The target is a glyoxalase from Actinomycetes, possibly a single domain of it.

Target sequence: MIFARDPETSCRWYTEHVLRLESTALQVDSGFWFVEVDGVEIGFHPADDERNPFGASVVAYFATGNLSTHREELLAAGARHHRGPLVIDGGRSICQLVDPFGGIFGLDGPP

Starting minibinder sequence: DRTIYVAFSMPADDPPSEEALARLLRSNGFEVTRVEKLSDDGSYYAFNATRRSFRNNDPKRYRLDVFAFRFDDEIIVLARIKRLS

Co-folded model of the target and the binder:
Amino acid sequence: MIFARDPETSCRWYTEHVLRLESTALQVDSGFWFVEVDGVEIGFHPADDERNPFGASVVAYFATGNLSTHREELLAAGARHHRGPLVIDGGRSICQLVDPFGGIFGLDGPP
Amino acid sequence: DRTIYVAFSMPADDPPSEEALARLLRSNGFEVTRVEKLSDDGSYYAFNATRRSFRNNDPKRYRLDVFAFRFDDEIIVLARIKRLS
């Protein structure tokens, strides 16, 4: 679950740039959106300071076939650097970026 | 074949306990049905769990391969999620 001030805009940005899909974003109700990838649902819920504060401890990571290239494309699409890259087991790397809306997310894949 | 990961940041301590990981999954809407410790140091667990679909509230079954590793001053808990049915 990703919390955003504007769930529709956030869902479309991630679908286009992070997931790189020509996918159909699905609205559940006036404030909740989701996209389904390989049977897994990624939800975008309105952030509020009482229940779902922006910048909570949960960070979504997305698989990528080329972390260095994908990271550069996301920076060009309005993301900002946050942390990493860090090499982990099996020659994979992770990094964290800030989306254009202030949310933190990550990439996981070969450099 | 896209793999979706969910990660959680924790203070830099020993790897989280099985109970702490199960609690983290429950707070994200997963109802844990099975757990298996796959490493001696607690860096890798496999969970079977259900979560209700956003579309129609039907329970869906998942396998989560959960890995813990150090990133700077934190422990990152990375869950690879795959649908079982």

All structures and binding effects described here are computed predictions, and none has been measured.

The first variant, F71W, is predicted to strengthen binding. In the binder's fourth strand, F71 rests against target R83, L86 and I94. Tryptophan keeps those neighbors, extends to G84, C95 and Q96, and adds a backbone hydrogen bond to target R83. The larger ring probably covers this patch more fully, and the variant becomes the current lead.

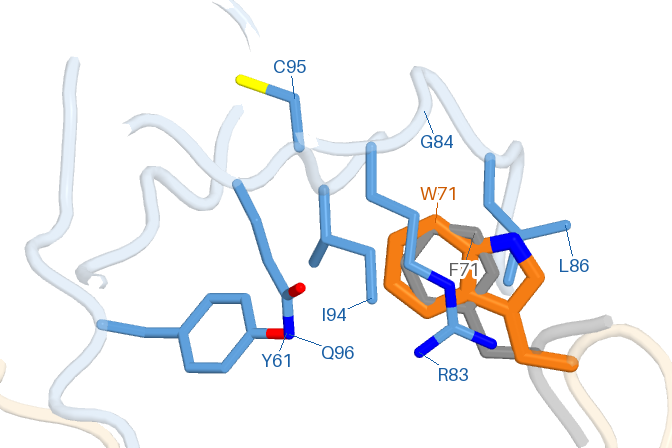
F71W beside target R83, L86, I94 and Q96, with the old side chain gray, the new one orange and target residues blue. These views use one predicted model apiece and draw its polar contacts as dashes; the discussion ignores those that don't recur across predictions.

With A7R, R55V and N56T together, predicted binding is reduced. In the binder's first strand, A7 makes a backbone hydrogen bond to target V59 and touches Y61. Arginine loses both and brings its positive charge near target R83. In a binder loop, V55 still touches target F34 but cannot keep the salt bridge to E36, while position 56 has no lasting contact either way. Either loss could contribute, and the lead stays.

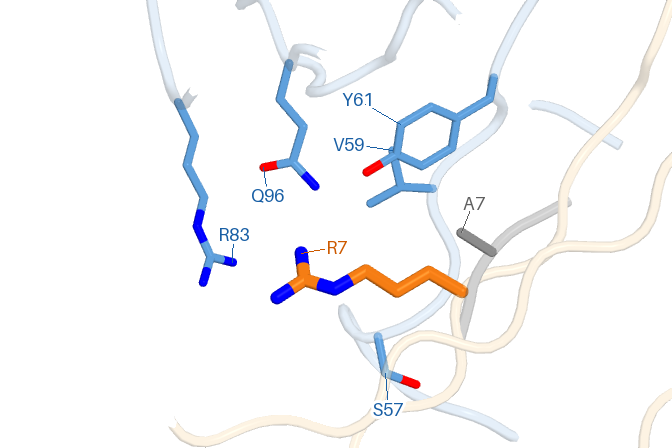
A7R with target V59, Y61 and R83.

Combining E74N, I81E and R83E in the binder's fifth strand is predicted to be severely damaging. In the lead, E74 pairs with target R83, I81 lies against target V40, and binder R83 forms a salt bridge with target E36. The variant cannot be placed reliably on the target, so its contacts are unknown. Removing salt bridges and putting acids beside a valine and a glutamate are plausible causes.

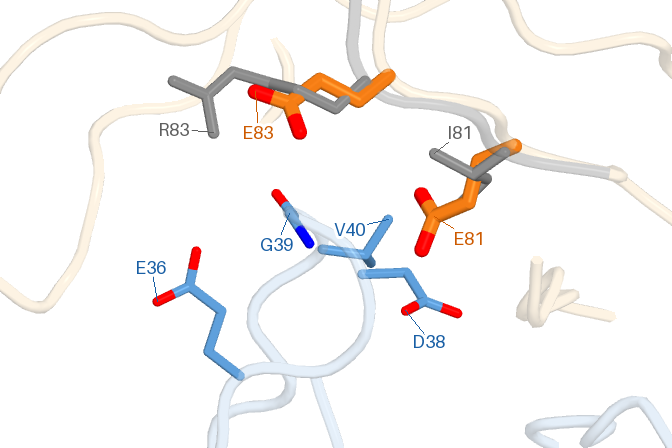
R83E and I81E near target E36, G39 and V40.

The pair A7G and W71M is predicted to weaken binding. Glycine keeps the backbone bond to target V59 but no longer touches Y61. Methionine reaches only target R83 and L86, giving up the rest of the tryptophan's patch and its backbone bond. A thin, flexible chain may be a poor substitute for a broad ring, though the two replacements are not separated.

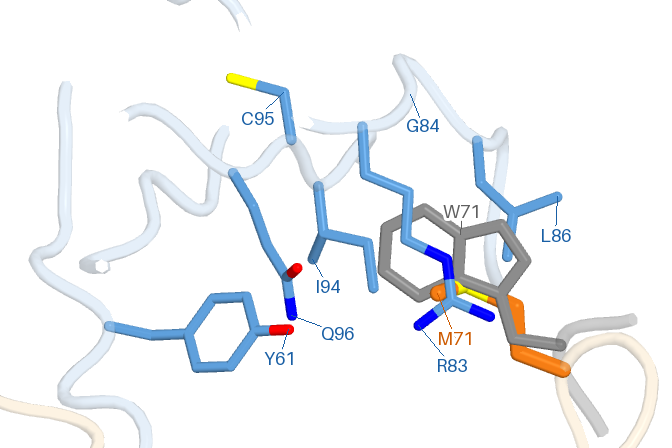
W71M with target R83, L86, I94 and Q96.

Predicted binding falls with Y5F, R55N and L78W. Phenylalanine preserves the first strand's contacts with target Y61 and D108, but lacks the hydroxyl for a hydrogen bond to R92. N55 loses the salt bridge to target E36. In the fifth strand, W78 adds target I88 and D108 to the leucine's contact with Y61, yet the extra coverage does not rescue the combination.

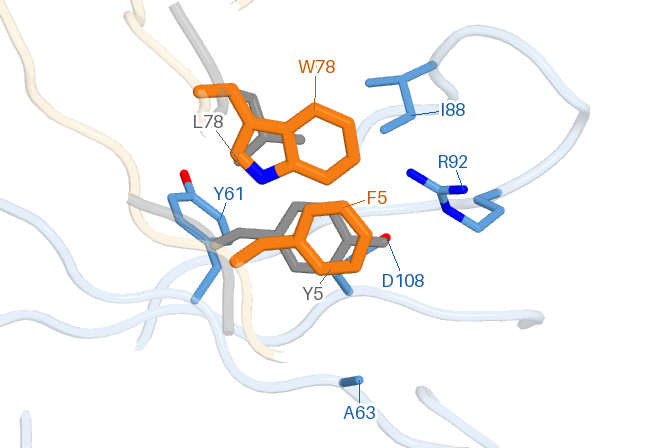
Y5F and L78W around target Y61, I88, R92 and D108.

F54N, R55H and E74Y are predicted to be damaging as a set. The binder's loop residue F54 spreads across target M1, F32, F34, E41 and G43, whereas the small, polar asparagine reaches only F32. H55 trades the salt bridge to target E36 for a hydrogen bond to E41 and contacts with D29 and F32. Y74 hydrogen-bonds to target R83 but offers no opposite charge. Lost nonpolar coverage and charge pairing may both matter.

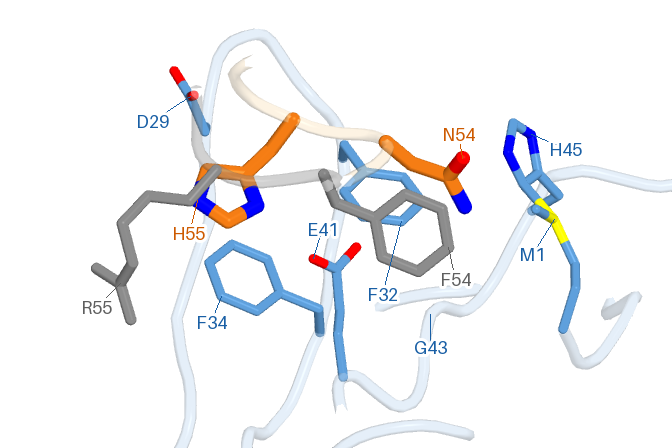
F54N and R55H near target D29, F32, F34 and E41.

R52P leaves predicted binding essentially unchanged. Neither residue at this third-strand position holds a steady contact with the target, which may explain the tolerance. The binder's N-terminal contacts rearrange, with the backbone bond to target A63 passing from T3 to Y5, but the current lead is kept.

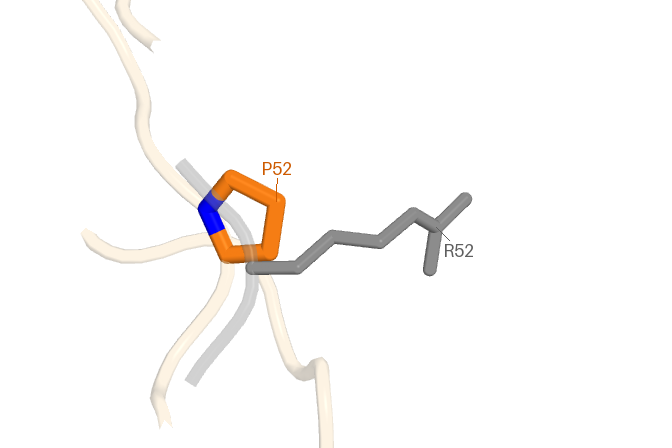
R52P, with no target residue close enough to be drawn.

Together, R2G and R55Q are predicted to weaken binding. In the binder's N-terminal loop, R2 hydrogen-bonds to the backbone of target L19 and leans on V37, while glycine only grazes V37 and D38. Q55 stays on target F34 and exchanges the E36 salt bridge for a hydrogen bond to Q27. The loss of either long, charged side chain could be responsible.

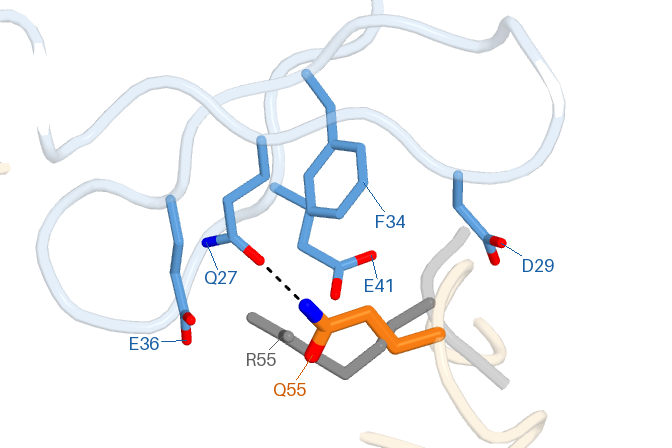
R55Q with target Q27, F34 and E36.

Y5S, R55A and N56T are predicted to be tolerated, with no clear gain, so none is retained. The binder's first strand shifts its pairing: S5 leaves target Y61, R92 and D108 for D38 and the backbone of A63, while A7 takes over the backbone bond to Y61. A55 keeps target F34 without the E36 salt bridge, and T56 makes no lasting contact. That bridge thus appears dispensable, at least in this arrangement, which cautions against blaming it for earlier setbacks.

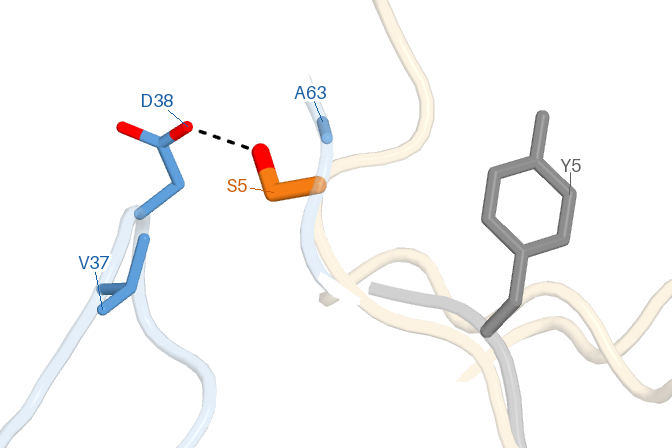
Y5S near target V37, D38 and A63, with the old binder overlaid on the new pose.

S53K with W71Y lowers predicted binding. In the lead, third-strand S53 hydrogen-bonds to target E41, and W71 covers the patch around target L86 and I94. No dependable binding arrangement emerges for the variant, so the contacts cannot show whether the longer lysine or the smaller ring is at fault.

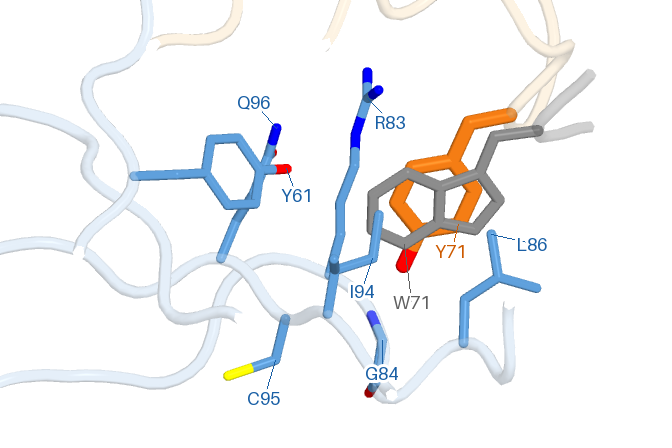
W71Y with target R83, L86, I94 and Q96.

T3S, I4V and A7G are predicted to strengthen binding greatly, and all are carried forward. These replacements trim side chains in and just before the binder's first strand. S3 and G7 preserve the backbone bonds to target A63 and V59, although G7 loses Y61. V4 keeps target I42 but gives up V40 and F62. Elsewhere, binder R55 gains salt bridges to target D29 and E41, while binder F54 leaves F34 and E41. Smaller side chains may let the binder settle differently, but the contacts do not readily explain so large a gain, and no single replacement can be credited.

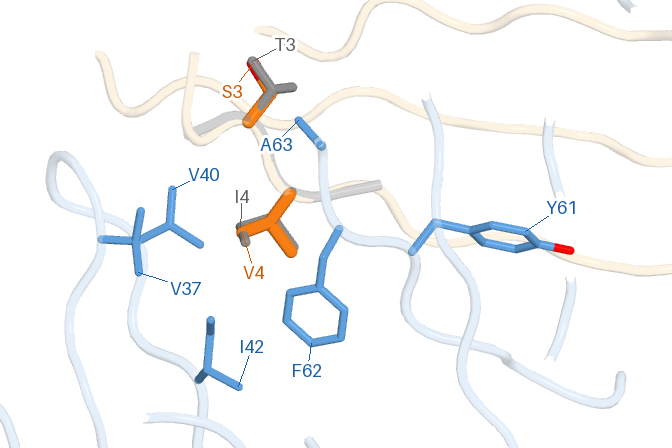
I4V and T3S beside target V40, I42, F62 and A63.

On its own, F54I is predicted to be damaging. In the current lead, this loop phenylalanine touches only target M1. Isoleucine instead meets F32, F34 and E41 and makes a backbone hydrogen bond to E41. The interface looks richer, so the contacts do not account for the decline.

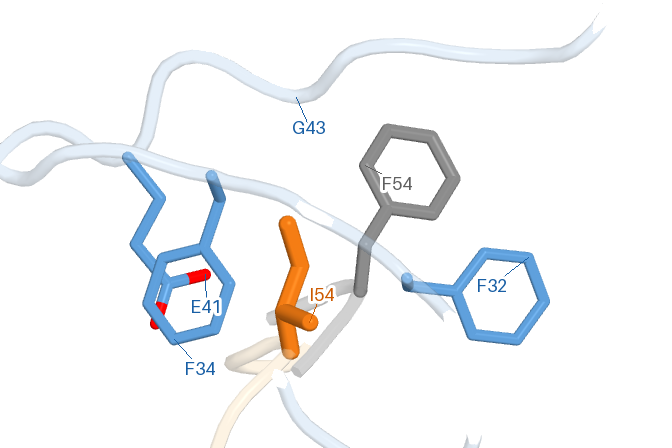
F54I near target F32, F34 and E41, with the old binder overlaid on the new pose.

Predicted binding is reduced by S9P. In the binder's first strand, serine only brushes target A56 and S57, whereas proline sits against S57. Binder V4 also moves from target I42 to V37. Proline has no backbone NH and restricts the chain's shape, so it may disturb the strand's alignment.

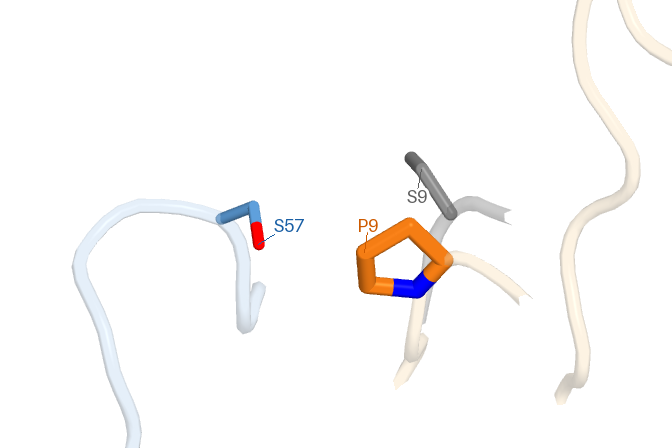
S9P next to target S57.

With F54I and K60R together, predicted binding is improved, and this becomes the current lead. I54 again moves from target M1 to F34 and E41. In the fourth strand, K60 scarcely reaches target E41, but arginine forms salt bridges with E36 and E41 and a hydrogen bond to the G39 backbone. Binder R55 meanwhile gives up its bridges to D29 and E41. Since F54I alone fared worse on the same lead, the gain probably comes from R60 or from the pairing. Arginine's broad guanidinium group is well suited to engaging several oxygens at once.

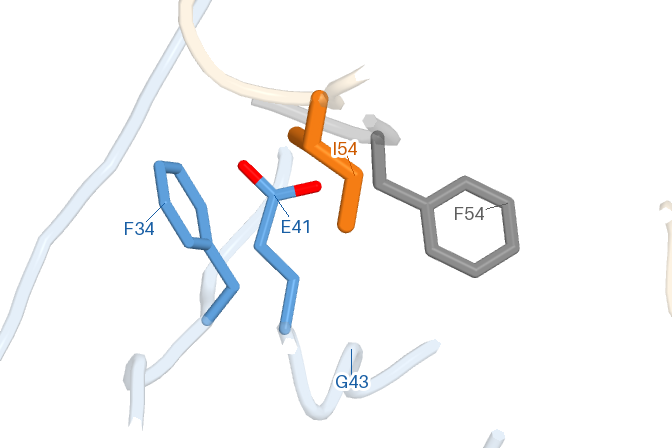
F54I near target F34, E41 and G43, with the old binder overlaid on the new pose.

R2I is predicted to weaken binding sharply. Isoleucine keeps the arginine's contact with target V37 and adds L19, but binder D1 now lies near the like-charged target D38, and binder V4 loses target F62. The arginine may help offset the negative charge around the binder's N-terminus, which neither isoleucine nor the earlier glycine can do.

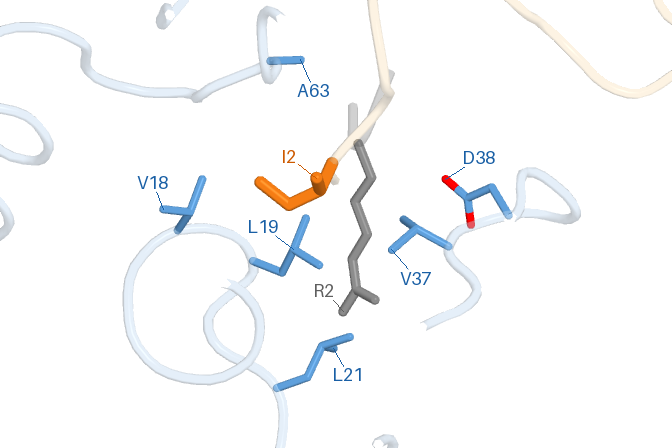
R2I with target L19, V37 and D38.

V6M and R83Y are predicted to be advantageous together, and both are kept. In the first strand, V6 only skims target V58 and V59, and methionine likewise just skims V59. In the fifth strand, tyrosine lies against target G39 as the arginine did, while binder Y62 gains a contact with target V40. These small changes leave the improvement largely unexplained.

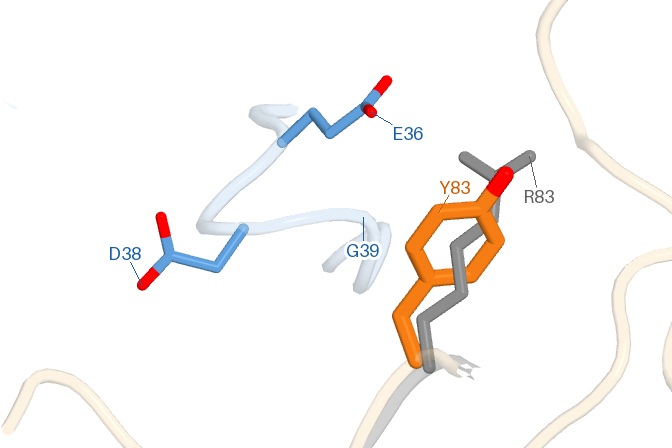
R83Y near target E36, D38 and G39.

The best design overall carries T3S, I4V, V6M, A7G, F54I, K60R, F71W and R83Y. It has a confidently modelled interface and is predicted to bind far better than the starting design.

Final sequence: DRSVYMGFSMPADDPPSEEALARLLRSNGFEVTRVEKLSDDGSYYAFNATRRSIRNNDPRRYRLDVFAFRWDDEIIVLARIKYLS

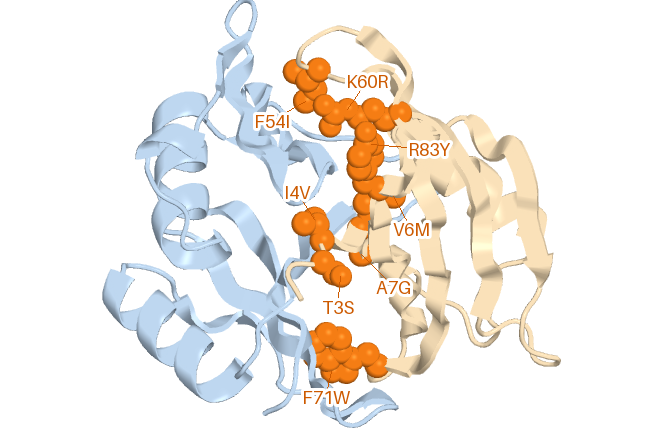
The final complex, with the target pale blue, the binder pale orange and side chains that differ from the start as orange spheres.

The predictions favor a binder whose residues 3, 5 and 7 pair through their backbones with target A63, Y61 and V59. Compact side chains at binder positions 3, 4 and 7 work well as a group, while proline at 9 and probably arginine at 7 are best avoided. The target patch around L86 and I94 favors a broad aromatic ring, with tryptophan at binder position 71 the best tried.

Charge should complement the target: arginine at binder position 2 near D38, arginine at 60 facing E36 and E41, and an acid at 74 beside target R83. Acids at binder positions 81 and 83 are suspect, and the best design places isoleucine and tyrosine there against target V40 and G39. A nonpolar residue at binder position 54 can cover target F34, but isoleucine is favored only alongside R60. Binder positions 52 and 55 appear more forgiving, and extra contacts alone do not guarantee better predicted binding.